# Fitting a helical minibinder to the beta sheet of Ubc7

An exposed beta sheet poses a mixed chemical problem. Its nonpolar side chains sit among hydroxyls, carboxylates and backbone groups, so a binder must cover greasy surface without stranding polar atoms away from water. Here the sheet belongs to the ubiquitin conjugating enzyme Ubc7/UbcP3, and its partner is a 66-residue minibinder. All structures are computed, and every verdict on binding rests on a predicted rating of the interface, not on a measurement.

Target sequence: MYRKSNSAALKRLMTEYKELTINAPEGITAGPISEDNFFEWEALIAGPDGTPYEGGIFSATITFPKDYPLNPPEMRFTCPIFHPNGEDPNMYESSSERWSPVQSVEKILLSVISMIAEPNDESGANIDACKLWREDRDAFNRIVRENVCKTLDL

Starting binder: MSLSEEIRELVVNFLRKTGRTSPSEIAENLREAEELLERAEREGMSEYVLFHLRILIRIFKRRLKQ

Predicted structure:
């Protein structure tokens, strides 16, 4: 089987970017950092309403493998975020839902928003955040709100 | 309204209506974002405020190229 991953992956990413400029999920935008490299994207995410992240703005990079969509991208926040899954490059996946090539960047973005609002503490990437999320939700929420204000000079 | 609040409002308003923002609105938002970035740099605002504005400016420029 011949695999022409760079060409096929690039074509897929260009199509997905075009579709995202038309039908972006509310509260998030993403696209390539440079036209010279469609395998590296940046995203801006509004903190979901009704959560302690509300009013916050978060930035991330998304790095796509050369055989996309056969393998999923990695996502990393490029700003401080106090969140149980915030250091997990696959935070957009649930423990019961694995990546599949029929999924898309749009699905990833929707899953990120959902995961910000409802953390999966089983991943445990940020131990301090996981502990507070489980054991002292009020302290968790307070820290999140303080960090939102601090990083935005509010 | 403070500069921080102006910047947050620009970013959040765009994020809420991303796909419904016309090319003329993008061009106006780009001008506003560039003015806000210049002011934010002069005032020495946090690196994260500056970083978010620079990302937004890149997004706007790409949208205008289509």
């Amino acid at each position: 089987m011949y695999r022409k991953s760079n060409s096929a992956a690039l074509k897929r990413l260009m199509t997905e970017y075009k579709e995202l400029t038309i039908n972006a999920p509310e509260g998030i935008t993403a696209g390539p950092i440079s036209e010279d490299n469609f395998f590296e994207w940046e995203a801006l995410i509004a903190g979901p309403d009704g959560t302690p992240y509300e009013g916050g703005i978060f930035s991330a990079t998304i790095t796509f493998p050369k055989d996309y969509p056969l393998n999923p991208p990695e996502m990393r926040f490029t700003c401080p975020i106090f969140h149980p899954n915030g250091e997990d490059p696959n935070m957009y996946e649930s423990s019961s839902e694995r990546w599949s090539p029929v999924q898309s960047v749009e699905k990833i973005l929707l899953s990120v928003i959902s995961m910000i609002a409802e953390p999966n503490d089983e991943s445990g990437a940020n131990i301090d955040a996981c502990k507070l999320w489980r054991e002292d939700r009020d302290a968790f929420n307070r820290i999140v709100r303080e960090n939102v204000c601090k990083t935005l000079d509010l | 309204m403070s500069l921080s609040e102006e910047i947050r409002e620009l970013v959040v308003n765009f994020l809420r209506k991303t796909g419904r923002t016309s090319p003329s609105e993008i061009a106006e938002n780009l001008r506003e974002a560039e003015e806000l970035l210049e002011r934010a740099e002069r005032e020495g605002m946090s690196e994260y405020v500056l970083f978010h504005l620079r990302i937004l400016i890149r997004i706007f420029k790409r949208r205008l190229k289509q």

## Helix 1 and the rim of the site

Binder Arg8, in helix 1, rests against target Ile57, Leu152 and Leu154. What happens when R8T shortens it?

Prediction: The edit is helpful, and this becomes the best design so far. Thr8 keeps only the Ile57 contact, while binder Ser4 settles against target Asp153. A compact side chain may be cheaper to hold beside nonpolar residues than a flexible, charged one.

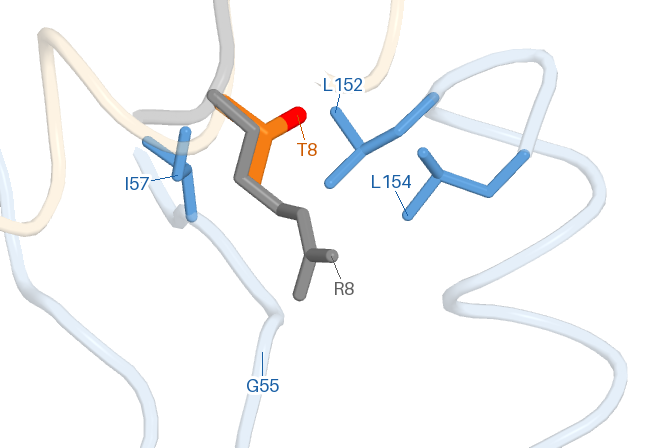
R8T beside target Ile57, Leu152 and Leu154, with the old side chain gray, the new one orange and the target's residues blue. Only one of the repeated predictions is pictured each time, with dashes for its possible hydrogen bonds; the text counts only contacts that most of the models share.

Binder Leu15 makes a backbone hydrogen bond with target Gly27 and nestles among Gly27 to Thr29 and Leu44 to Ala46. Binder Gly19, in a loop, skims target Thr21, Ile22 and Ala24. How does L15V with G19R fare?

Prediction: Binding is far weaker. Val15 keeps the hydrogen bond but loses Thr29 and Ile45, and Arg19 only grazes Ile22. Valine may underfill the pocket, though either edit could contribute.

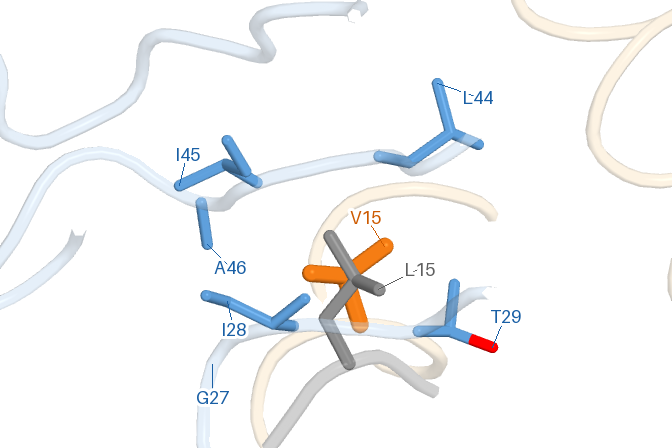
L15V among target Gly27 to Thr29 and Leu44 to Ala46.

Binder Val11 touches target Ile57, and binder Phe51, in helix 3, covers target Ser59 and Thr78. What follows from V11A with F51Y?

Prediction: The pair is tolerated, but is not carried forward. Both positions keep their partners. Binder His52 gains a hydrogen bond to Ser59 while binder Thr8 leaves Ile57, changes that may offset each other.

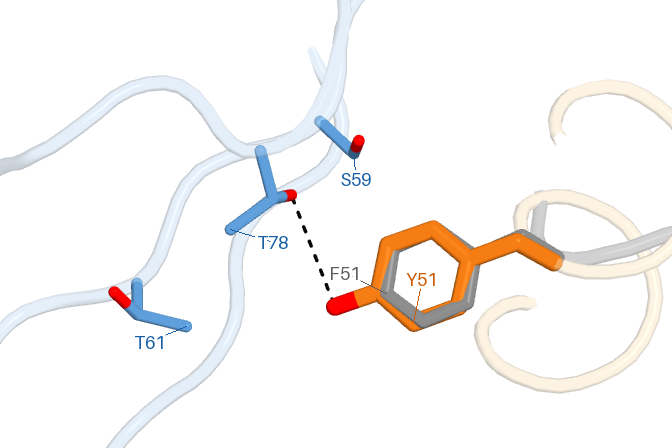
F51Y beside target Ser59, Thr61 and Thr78.

At the binder's tip, Gln66 hardly reaches target Tyr17. Does Q66M make a difference?

Prediction: Binding is about the same, so glutamine stays. Met66 lies against Tyr17, Lys18 and Thr21 on a target helix, but ordering a loose chain end may cost as much as those contacts return.

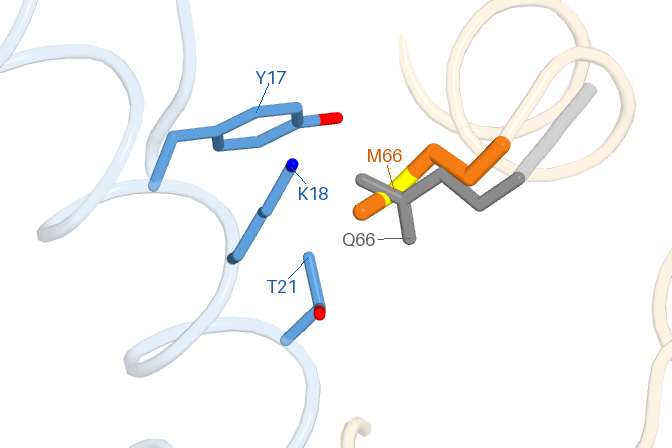
Q66M beside target Tyr17, Lys18 and Thr21.

Binder Val12 leans on target Ile57, a turn away from binder Leu15 in its pocket. What do V12A and L15M do together?

Prediction: This design is far inferior by the score. Met15 retains leucine's partners, but Ala12 has no steady contact, and binder Arg16 loses its salt bridge to target Asp49. Poorer cover of Ile57 and methionine's flexibility are both plausible causes.

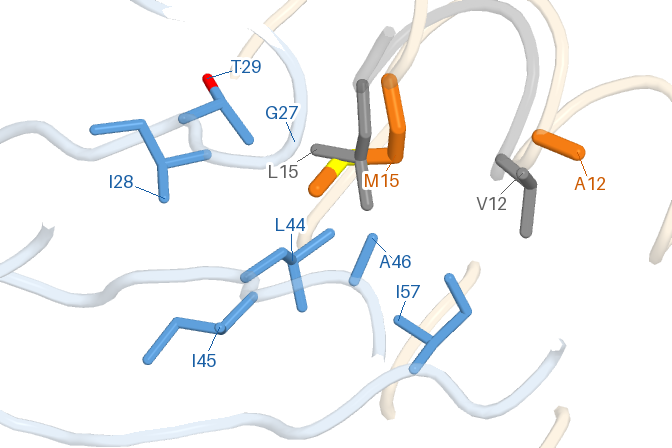
L15M and V12A with target Gly27 to Thr29, Leu44 to Ala46 and Ile57.

## The sheet around target Leu44 and Ile57

Binder Ile59, in helix 3, only brushes target Thr29 and Leu44. What comes of trimming it with I59A?

Prediction: The edit is harmless, but is not kept. Ala59 still grazes Thr29, and binder Arg62 trades a backbone hydrogen bond at target Ile33 for a salt bridge to target Glu42. Isoleucine apparently contributes little here.

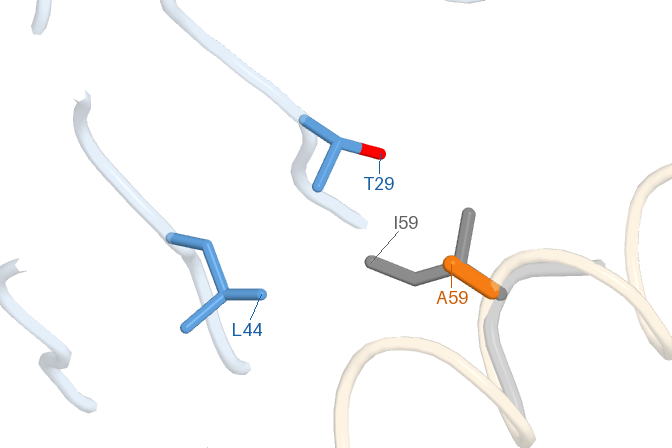
I59A near target Thr29 and Leu44.

Binder Val11 and Val12 both meet target Ile57. What if V11I and V12I add a carbon to each?

Prediction: The pair boosts binding, and joins R8T in the best design so far. Both isoleucines touch Ile57, and Ile12 also reaches target Gly55. Binder Tyr48 gains a hydrogen bond to the Ile57 backbone, although the binder loop at Met45 and Ser46 loses contacts. Fuller nonpolar packing probably helps, but neither edit can claim the credit alone.

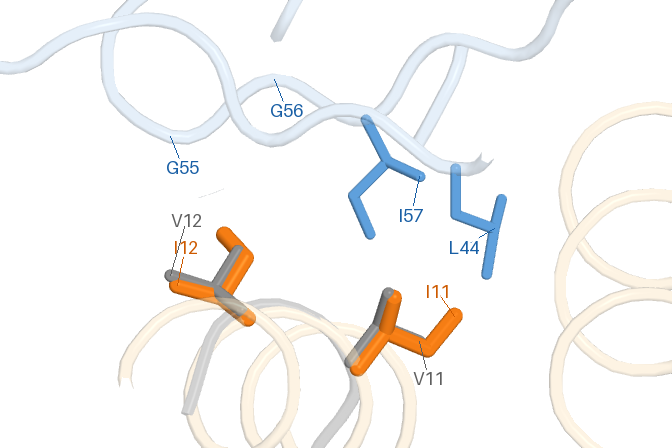
V11I and V12I near target Leu44, Gly55, Gly56 and Ile57.

Binder Ile11 now sits on target Ile57, and binder Phe51 on target Thr78. Where do I11T and F51L lead?

Prediction: Binding is weaker. Thr11 still touches Ile57, but Leu51 scarcely meets target Ser59 or Thr78. The cost could come from a hydroxyl in a greasy patch, from losing the ring's reach, or from both.

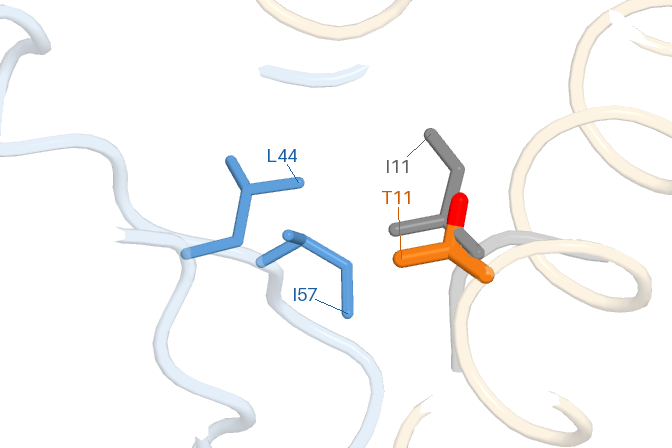
I11T beside target Leu44 and Ile57.

## The pocket beside target Gly27

Binder Leu15 still lies between the target segments Gly27 to Thr29 and Leu44 to Ala46. How does this pocket respond to L15F alone?

Prediction: The edit is severely damaging. No reliable bound arrangement emerges, so new contacts cannot be assigned. Since phenylalanine is also nonpolar, the likely trouble is the size and shape of its rigid ring.

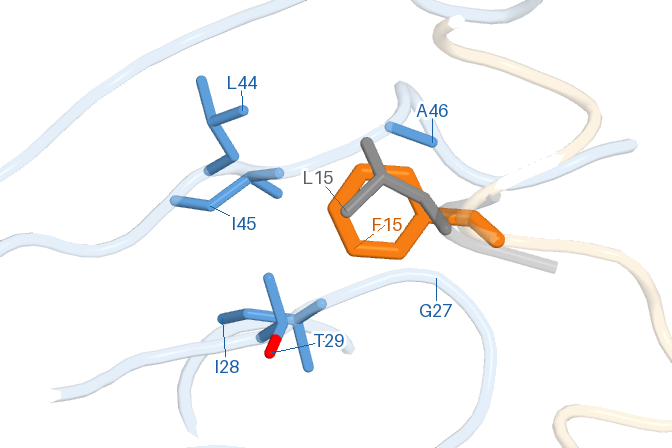
L15F laid onto the earlier design's pose, with target Gly27 to Thr29 and Leu44 to Ala46.

Binder Glu5 has only a glancing contact with target Leu154. What if E5M accompanies L15Y, which replaces the pocket leucine?

Prediction: Binding is far weaker, and the binder cannot be placed with confidence. Tyrosine plausibly shares phenylalanine's problem of bulk, though E5M is not tested separately.

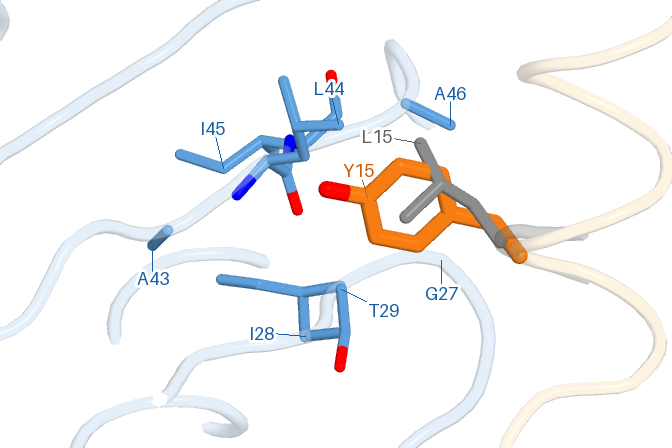
L15Y overlaid on the earlier design's pose, with target Gly27 to Thr29 and Ala43 to Ala46.

## Helix 3 and its polar partners

Binder His52 touches target Leu44, Ile57, Phe58 and Cys79 and hydrogen bonds to Ser59, whereas binder Arg20, in a loop, has no steady partner. What is the effect of R20K with H52N?

Prediction: The pair is tolerated, without being adopted. Asn52 keeps only Leu44, but Lys20 meets target Ile22, and binder Ser46 regains hydrogen bonds to target Thr151 and Asp153. These gains may compensate, or histidine may matter less than its contacts suggest.

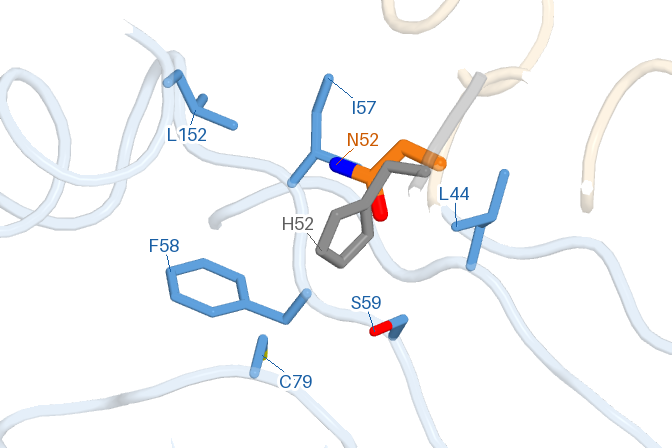
H52N among target Leu44, Ile57, Phe58, Ser59 and Cys79.

Binder Tyr48 hydrogen bonds to the target's Ile57 backbone and lies against its Cys79, Pro80, Thr151 and Leu152. Binder Glu5 just skims target Leu154. How do E5I and Y48R compare with the best design so far?

Prediction: They are inferior by the score. Ile5 remains marginal, Arg48 holds only Thr151, and binder Val49 loses Leu152. Arginine probably cannot reproduce tyrosine's broad ring and well-placed hydroxyl, though the edits are not separated.

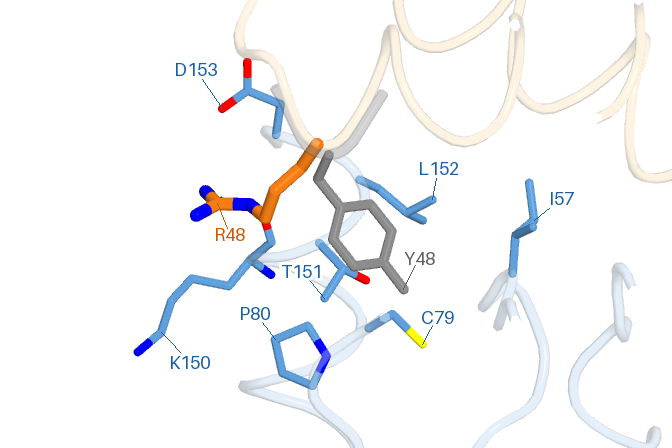
Y48R among target Ile57, Cys79, Pro80, Thr151 and Leu152.

Binder Arg62 hydrogen bonds to the backbone of target Pro32 and Ile33 and touches Ser34, while binder Leu15 fills its pocket. What happens with L15A and R62A?

Prediction: Together they are very harmful. Ala15 makes backbone hydrogen bonds with target Gly27 and Ile28 but loses leucine's packing, and Ala62 hardly reaches target Tyr17 or Pro32. An emptied pocket is a likely cause, possibly compounded by losing arginine's bonds.

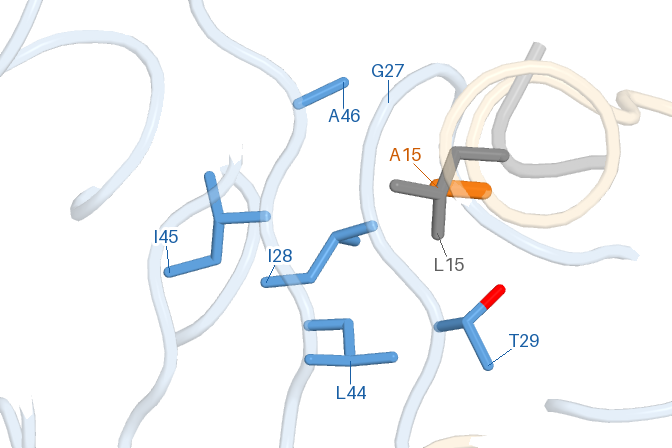
L15A among target Gly27 to Thr29 and Leu44 to Ala46.

In the best design so far, binder Ile59 rests on target Thr29 and Leu44, and binder Arg62 holds the target loop at Pro32 and Ile33. What about I59F with R62Q?

Prediction: Binding is essentially unchanged, and neither edit is kept. Phe59 adds target Ala30 and Ala43 to its neighbours, while Gln62 retains only the Pro32 hydrogen bond. Both positions seem adaptable, unless a gain at one hides a loss at the other.

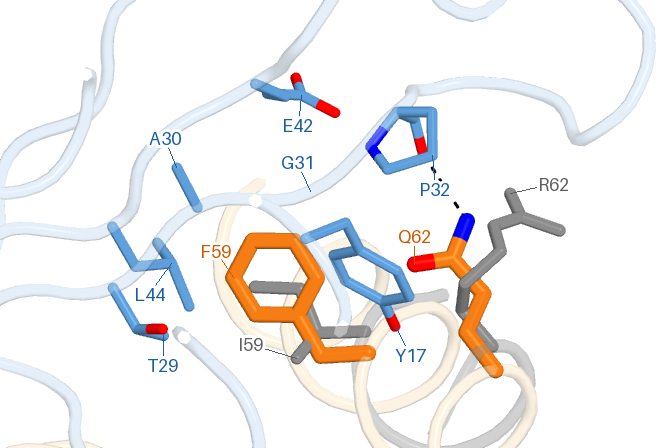
I59F and R62Q near target Thr29, Ala30, Pro32 and Leu44.

Binder Arg58 forms a salt bridge with target Glu42. What does R58Y do on its own?

Prediction: It greatly diminishes binding, leaving no dependable model of the complex. Neutral tyrosine cannot pair with a carboxylate as arginine does, which suggests that the charge matters, although the ring may also fit poorly.

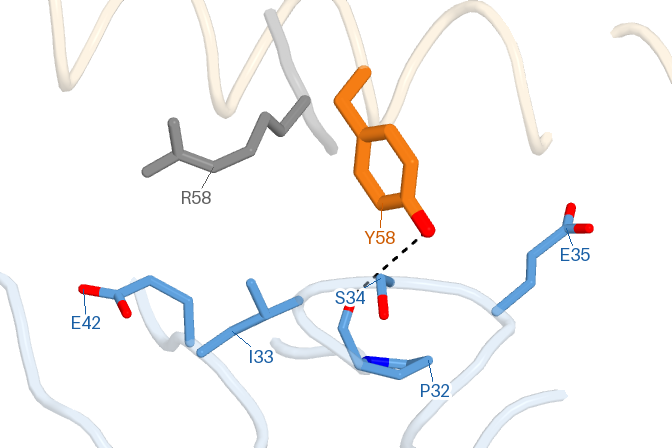
R58Y near target Pro32 to Glu35 and Glu42.

## The nonpolar face of the binder

Binder Ile55 lies against target Glu42 and Leu44, and binder Leu15 occupies the pocket by target Gly27. How does L15R with I55L turn out?

Prediction: The pair is highly damaging, and the binder's position is left uncertain. Burying a charge in the leucine pocket is the likelier problem, but a contribution from I55L cannot be excluded.

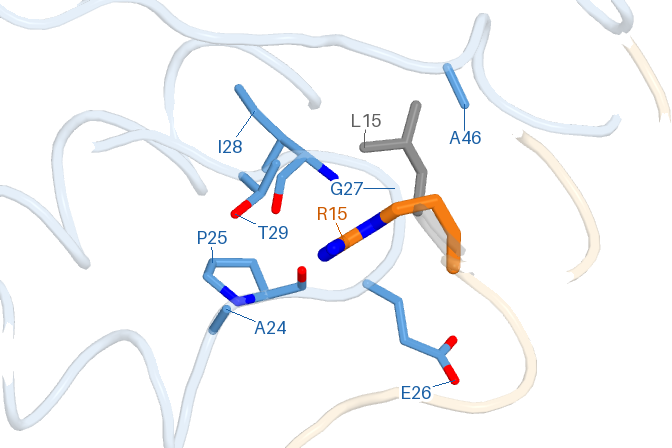
L15R laid onto the earlier design's pose, near target Ala24 to Thr29 and Ala46.

Binder Ser4 touches target Asp153, and binder Ile12 spans target Gly55 and Ile57. What results from S4I with I12K?

Prediction: Binding is weaker. Ile4 shifts to target Leu152, Lys12 keeps Ile57 but loses Gly55, and binder Thr8 moves from Ile57 to Leu152. Lysine may cover this patch less snugly than isoleucine, though S4I could share the blame.

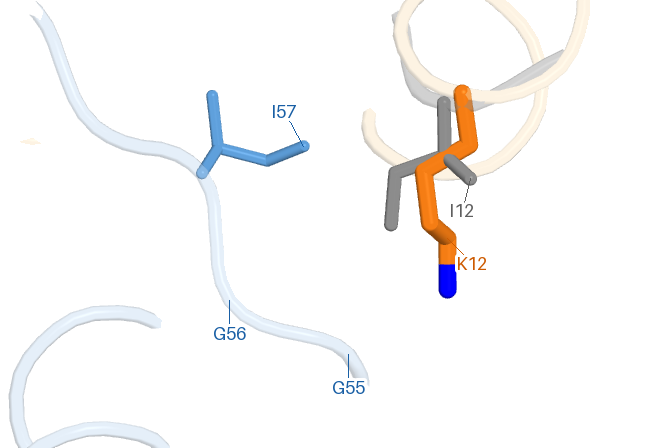
I12K beside target Gly55, Gly56 and Ile57.

## The whole interface

The best design overall carries R8T, V11I and V12I. Its predicted binding is far stronger than that of the starting design, and its interface is modelled with confidence.

Final binder: MSLSEEITELIINFLRKTGRTSPSEIAENLREAEELLERAEREGMSEYVLFHLRILIRIFKRRLKQ

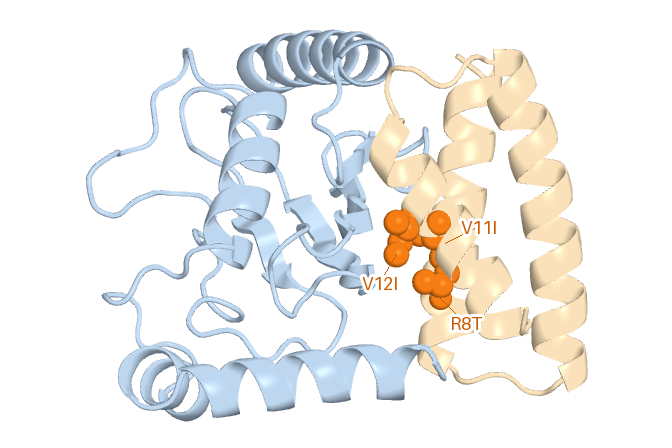
The final complex, with the target pale blue, the binder pale orange and the side chains changed by R8T, V11I and V12I as orange spheres.

The predictions favor leucine at binder position 15, filling the pocket beside target Gly27. Every design that replaces it fares far worse, although only phenylalanine is tested alone. Around target Ile57, they favor a compact threonine at binder position 8 and branched, nonpolar isoleucines at 11 and 12.

On binder helix 3, they favor Arg58 opposite target Glu42 and, on the less direct evidence of paired edits, tyrosine at 48 and an aromatic ring at 51. Binder positions 52, 59, 62 and 66 appear more permissive, and extra contacts there need not improve predicted binding. The changes to avoid are shrinking, enlarging or charging the pocket leucine, putting charge at 12 or 48, and giving up the arginine that pairs with target Glu42.